User: An arginine on a strand of the target, Stage V sporulation protein S, meets both backbone and side chains of a 73-residue minibinder.

Target sequence: MEGIKMELVTLRVKTKSIPNKIGSAIAGMTKEGKSVVLQCIGNGAIGQATKAIAIANKFVSKEGFKFISEPVFIDLVIDEKERTGMKLLLSTVEAPVQETNE

Starting binder: PSYEEAKSNVLAYLRGKGFVVTEDDVAELMDVVRKTKDVEKLRKKMESLGLEPDSKSEAAEILMGIAEIIKNQ

The two are predicted to dock like this:
Amino acid sequence: MEGIKMELVTLRVKTKSIPNKIGSAIAGMTKEGKSVVLQCIGNGAIGQATKAIAIANKFVSKEGFKFISEPVFIDLVIDEKERTGMKLLLSTVEAPVQETNE
Amino acid sequence: PSYEEAKSNVLAYLRGKGFVVTEDDVAELMDVVRKTKDVEKLRKKMESLGLEPDSKSEAAEILMGIAEIIKNQ
């Protein structure tokens, strides 16, 4: 992985989203140099997004980095109605390869 | 303009809205839109693929967007 490309990609996460698909996308897009944000509305979506981040960390466990997240409330207007949502901003931090496979 | 170009354009359209979609997902959605203009059928198909519009109004918008892309090809 090289460069400091700052292409921002916002992925929608919903209660019916598949965490493994989202986690794979997070890992893949990050390896392509993209910065990923997860957008959630409602507790079920936040749960799936949190699972997806954990899965993404499993996908990169031998890469020497891990994801951390900064949750931020956002206001959205959907069908002319205000909704409070959450963005999970993702960053990478250096991480040792942590576990031996005993 | 070909079927493959339409599929690529629909893929880019949906990804621009923040959906995690595959080419196979897009093919299924295009098939629904070619066969019907029923917003509820599109919404149900999207849900089955793990894709969920923010609202019924957005589902209608997506249906019209896909239909327009198909028609322009």

What surrounds that arginine?

Expert: Besides this R12, the target offers basic K14, K16 and K21, a hydrophobic patch of L11, I22 and A25, and an acidic loop bearing D79 and E80. All structures and binding effects here are computed, not measured.

User: Would one anticipate lower predicted affinity from the binder substitutions K17L, E47D and Q73N? K17 makes a backbone hydrogen bond to target R12, close to its like charge, E47 forms a salt bridge with target K16, and Q73 has no lasting contact.

Expert: No, comparable binding is expected, so the start remains the incumbent, the best design so far. L17 keeps the backbone bond and D47 the bridge. Removing the like charge brings no evident gain in this combination.

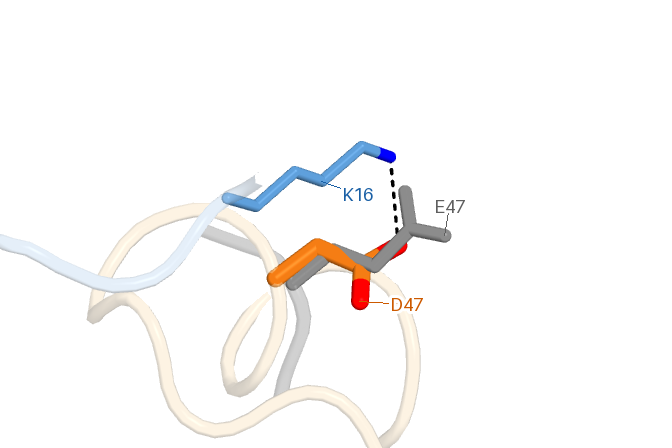
E47D beside target K16, with the old side chain gray, the new one orange and target residues blue. These views use one predicted model apiece and draw its polar contacts as dashes; a bond that most other predictions lack is treated as absent in the text.

User: Could D54Y boost binding? The loop residue D54 forms salt bridges with target R12 and K14 and rests against target I78.

Expert: Yes, the predicted boost is large, and this variant becomes the incumbent. Y54 lies against target R12, K14, I41 and I78 and hydrogen-bonds to Q39. Binder E52 also gains backbone-mediated hydrogen bonds with target R12, T15 and K16. A ring covering both isoleucines and the long basic side chains probably outweighs the lost bridges.

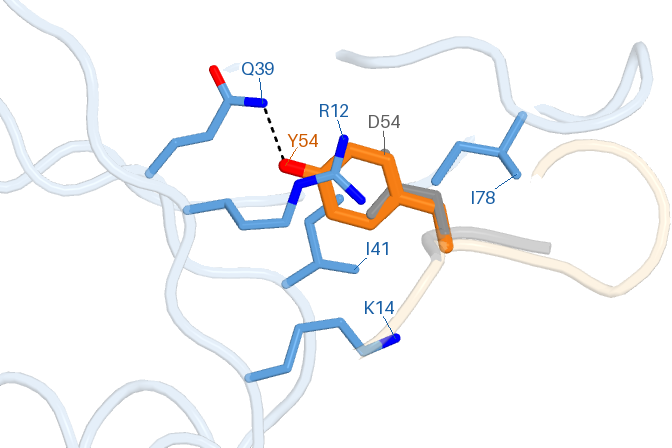
D54Y among target R12, K14, Q39, I41 and I78.

User: Should a variant with T36S, K44E and S57R bind worse than the incumbent? T36 and K44 have no steady target partner, and S57 now only grazes target D79.

Expert: No, it is predicted to bind better, and all three carry forward. R57, in helix 4, leans on target D79 and forms a salt bridge with E80, while binder E52 gains a bridge to target K14 and loses its bond to T15. A positive charge plausibly suits the acidic loop, though its effect is not isolated.

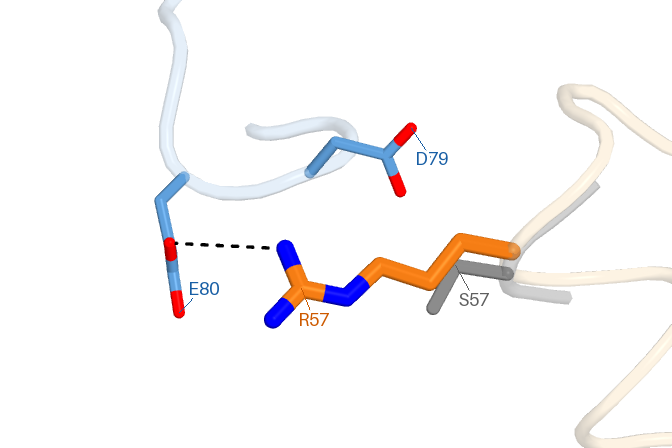
S57R beside target D79 and E80.

User: Is a variant with K17L, E47D and Y54D tighter or looser than the incumbent? K17 bonds to target R12, E47 pairs with target K16, and Y54 sits by target I41 and I78.

Expert: Far looser, by prediction, with no reliable bound arrangement. The first two substitutions were tolerated together earlier, so losing the tyrosine is the likely cause.

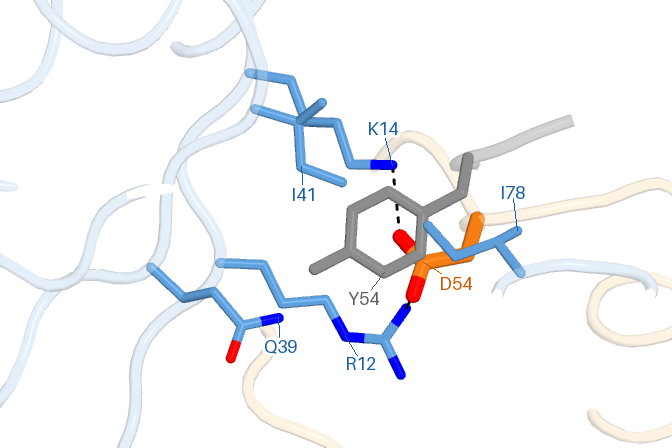
Y54D among target R12, K14, Q39, I41 and I78.

User: Would one anticipate lower predicted affinity from F19N, D25L and Y54W? F19 lies against target R12, D25 in helix 2 pairs with target K21, and Y54 bonds to target Q39.

Expert: Yes, much weaker binding is predicted, and the binder cannot be placed with confidence. Tryptophan is bulkier and lacks tyrosine's hydroxyl, but losing the F19 ring or the D25 charge could matter as much.

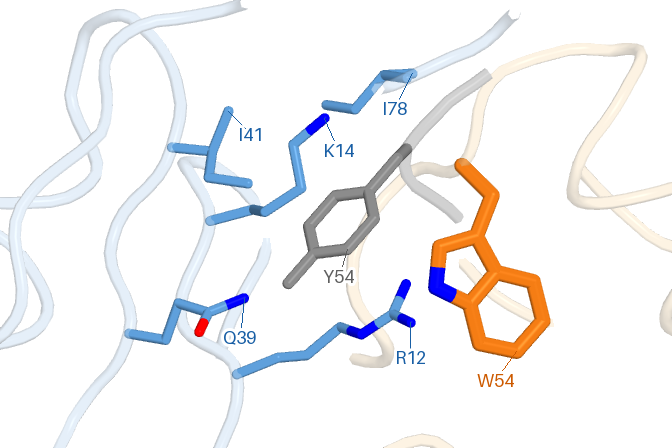
Y54W laid onto the incumbent's pose, near target R12, K14, Q39, I41 and I78.

User: Could K17D, G18E and Y54K strengthen binding? K17 and G18 hold target R12 through backbone hydrogen bonds, and Y54 rests on target R12 and K14.

Expert: No, predicted binding falls sharply, leaving no dependable contacts to read. Lysine may be repelled by those basic neighbours, and replacing glycine may strain the loop, but the effects cannot be separated.

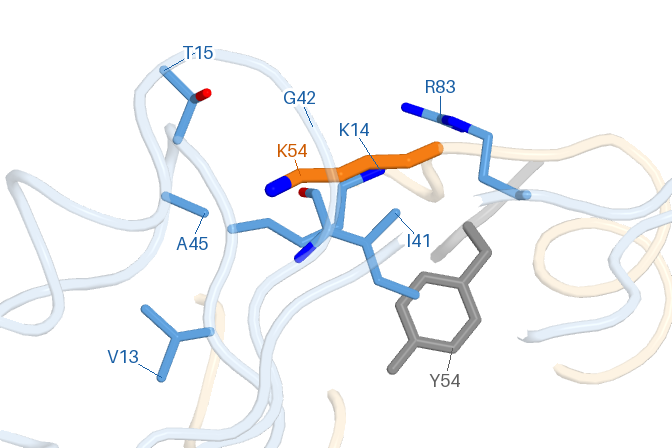
Y54K laid onto the incumbent's pose, near target K14, T15, I41 and R83.

User: Should P1N, K17L and G65A make binding worse? Of these, only K17 steadily contacts the target, at R12.

Expert: No, better binding is expected, and this variant is the new incumbent. L17 keeps the backbone bond, while N1 and A65 stay off the interface, so contacts do not explain the gain. Alanine might stabilize helix 4, as it favors helices more than glycine does.

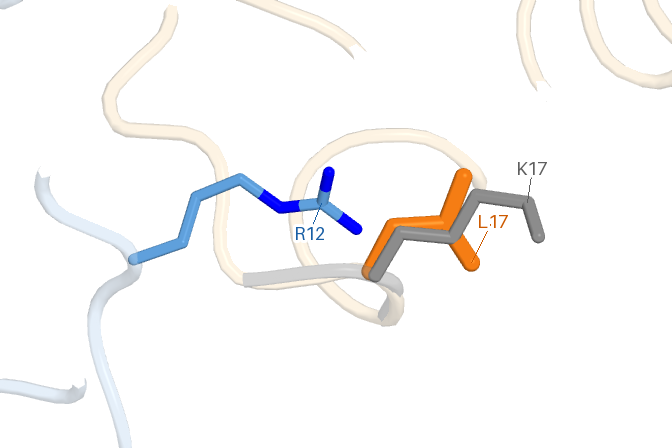
K17L beside target R12.

User: Do S48E, E52L and E58Q give a tighter or looser binder? S48 brushes target I18, E52 engages target K14 and K16, and E58 forms a salt bridge with target R12.

Expert: A much looser one is predicted, with no settled placement. Removing two acids that face basic target residues is a plausible cause, though S48E may contribute.

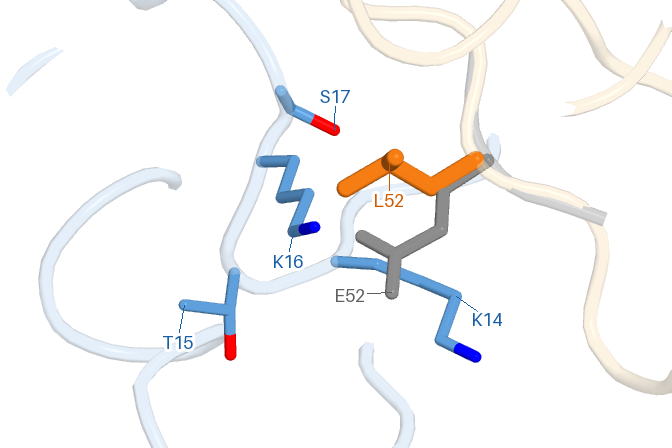
E52L laid onto the incumbent's pose, near target K14, T15, K16 and S17.

User: Would one anticipate lower modelled affinity from E47Q alone? E47, in helix 3, both packs against target K16 and pairs with its charge.

Expert: Yes, weaker binding is predicted. Q47 hardly reaches that lysine, so the cost probably comes from losing packing and salt bridge together.

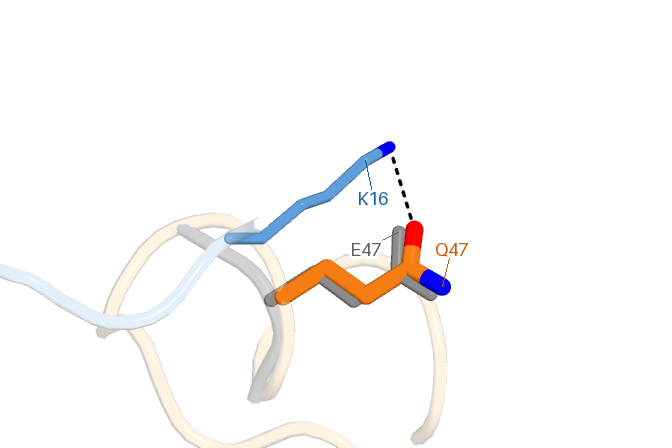
E47Q beside target K16.

User: Could Y54I, R57Y and E58D improve binding? Y54 sits by target I41 and I78, R57 pairs with target E80, and E58 with target R12.

Expert: No, a large drop is predicted, and the bound arrangement is uncertain. The variant removes the ring at 54 and the charge at 57 and shortens the acid at 58, any of which could be responsible.

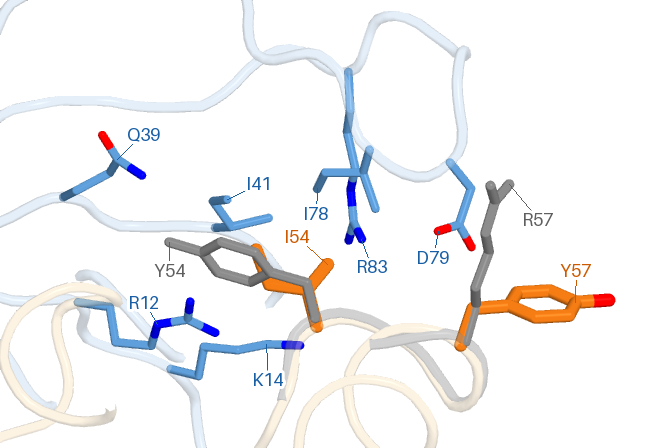
Y54I and R57Y laid onto the incumbent's pose, near target R12, K14, I41, I78 and D79.

User: Should E47N, replacing the glutamate paired with target K16, bind worse than the incumbent?

Expert: No, it is expected to bind about the same, and the incumbent stays. N47 has no salt bridge but still lies against the lysine. Set beside E47Q, this suggests that close contact matters more here than negative charge.

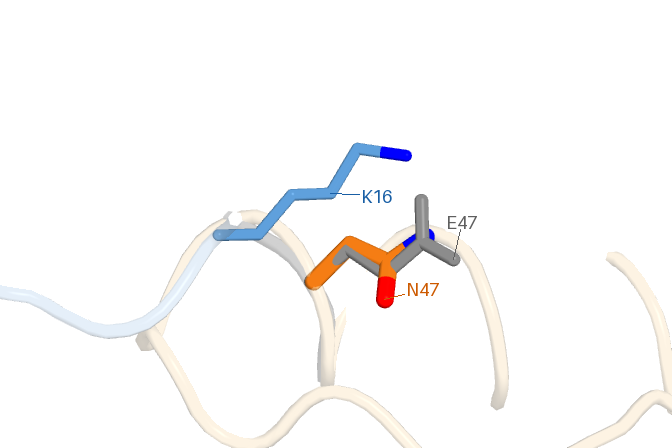
E47N beside target K16.

User: Is a variant with E40D, L63V and K71R tighter or looser? These positions in helices 3 and 4 have no regular target contact.

Expert: Neither; predicted affinity roughly matches the incumbent, which stays. The new residues also miss the target, and their similar chemistry probably preserves the fold.

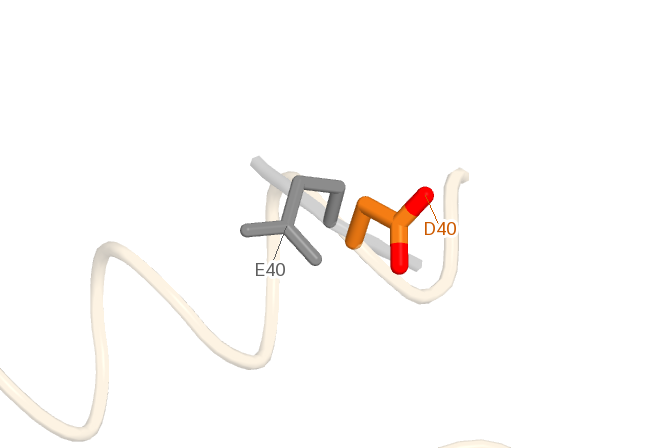
E40D, with no target residue close enough to draw.

User: Would one anticipate lower predicted affinity from F19Y, where the loop phenylalanine rests on target R12?

Expert: No, comparable binding is expected, and F19 stays. Y19 keeps the packing and adds a hydrogen bond to the arginine, which may merely replace one to water.

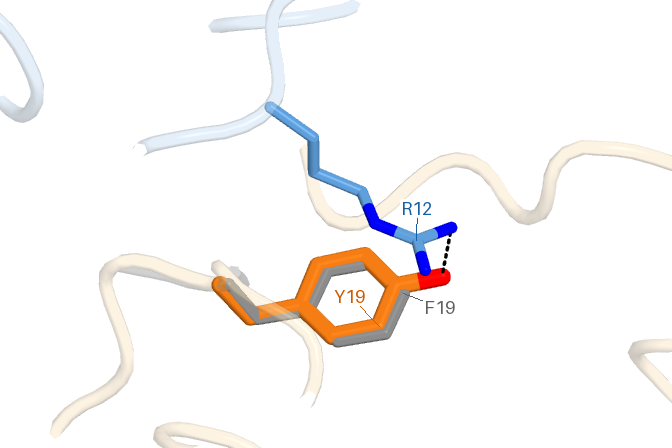
F19Y beside target R12.

User: Could F19M, E47K and E52D boost binding? F19 touches target R12, E47 pairs with target K16, and E52 holds target K14 and the K16 backbone.

Expert: No, modelled binding is far weaker. M19 still meets target R12, but K47 only skims target K16, and D52 scarcely reaches target K14. Repulsion at 47 and a shorter reach at 52 may together release this basic loop.

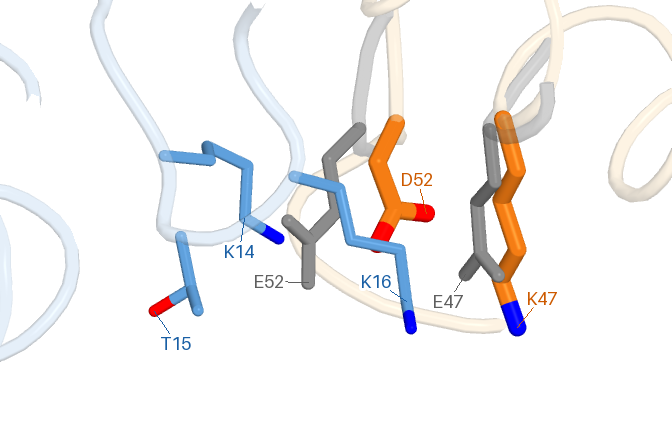
E52D and E47K near target K14, T15 and K16.

User: Should V20Q bind worse? The loop valine nestles against target L11, K21, I22 and A25.

Expert: Yes, it is predicted to bind far worse. Q20 keeps target K21 and A25 but loses L11 and I22, and binder E52 loses its bridge to target K14. A polar amide apparently suits this hydrophobic patch poorly.

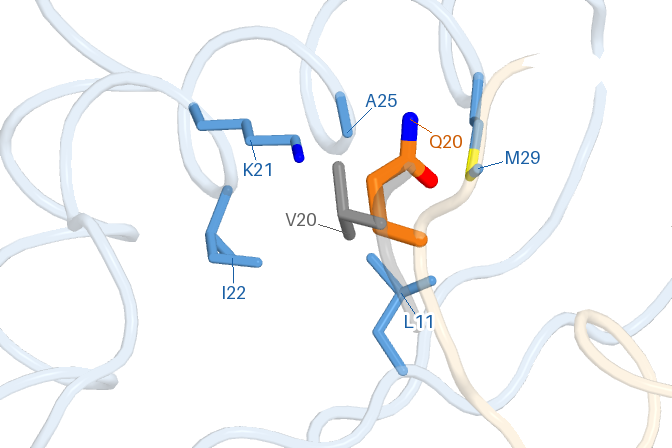
V20Q among target L11, K21, I22, A25 and M29.

User: Do G18V, E52Q and S55R tighten or loosen binding? G18 bonds backbone to backbone with target R12, E52 pairs with target K14, and S55 hydrogen-bonds to target D79.

Expert: They are predicted to loosen it greatly, and no trustworthy pose emerges. Valine may distort the loop, glutamine cannot form a salt bridge, and arginine may be too large, but their shares are unknown.

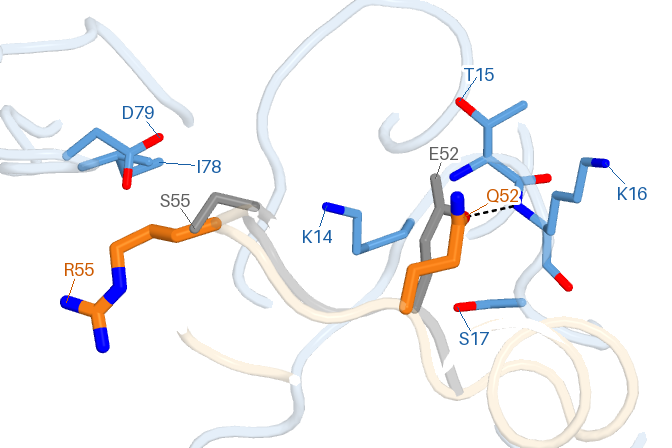
E52Q and S55R near target K14, K16, I78 and D79.

User: Would one anticipate lower computed affinity from L17F, F19L and E47K? L17 and F19 contact target R12, and E47 pairs with target K16.

Expert: Yes, far weaker binding is predicted, without a clear docking position. E47K again appears in a large loss, consistent with repulsion between lysines, but both such variants also remove the ring at 19.

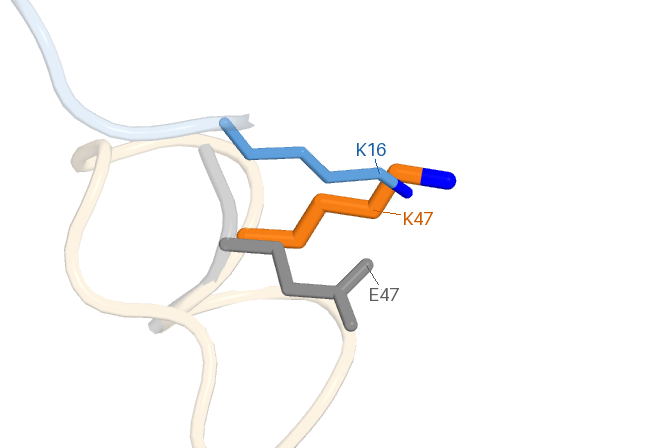
E47K laid onto the incumbent's pose, beside target K16.

User: Could N1Q, E4D and E47D raise affinity? Only E47 has a steady partner, target K16.

Expert: No, predicted binding stays level, and the incumbent holds. Q1 and D4 remain off the interface, while D47 preserves packing and salt bridge, so the shorter acid seems sufficient.

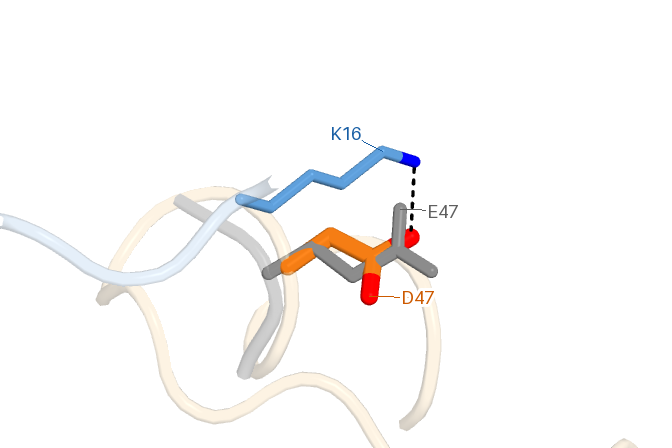
E47D beside target K16.

User: Should M64E bind worse? M64, in helix 4, makes no lasting target contact.

Expert: No, about the same is expected, so it is not carried forward. E64 likewise finds no partner, suggesting that negative charge alone adds little.

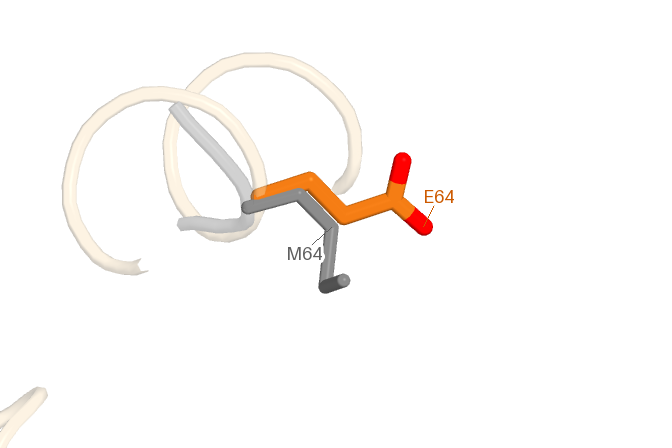
M64E, with no target residue close enough to draw.

User: Which design comes out best overall?

Expert: The incumbent carrying P1N, K17L, T36S, K44E, D54Y, S57R and G65A, which has a confidently modelled interface and is predicted to bind far better than the start.

Final sequence: NSYEEAKSNVLAYLRGLGFVVTEDDVAELMDVVRKSKDVEKLREKMESLGLEPYSKREAAEILMAIAEIIKNQ

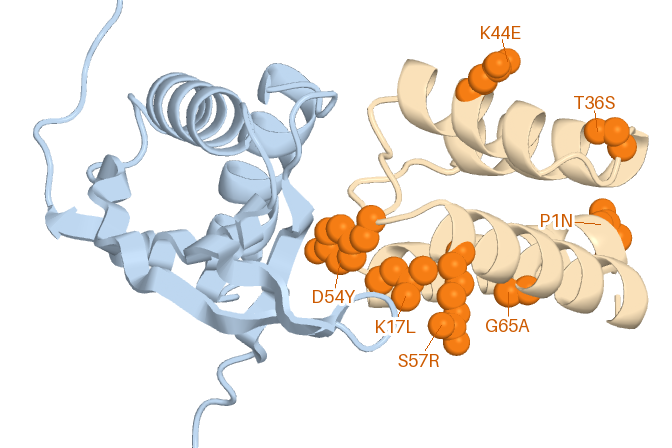
The final complex, with the target pale blue, the binder pale orange and side chains that differ from the start as orange spheres.

User: What does this target want from a binder?

Expert: The predictions most clearly favor tyrosine at binder position 54, against target R12, K14, Q39, I41 and I78, and a compact hydrophobic residue, valine, at 20. Position 47 does best staying against target K16, as glutamate, aspartate and asparagine do. Phenylalanine and tyrosine serve alike at 19, against target R12.

Less certainly, because the substitutions came in groups, they favor glycine at 18, acids at 25, 52 and 58 facing target K21, K14 and R12 respectively, and serine at 55 and arginine at 57 facing target D79 and E80. They argue against polar glutamine at 20, glutamine and probably lysine at 47, replacing Y54, and, tentatively, shortening or neutralizing binder E52 and E58.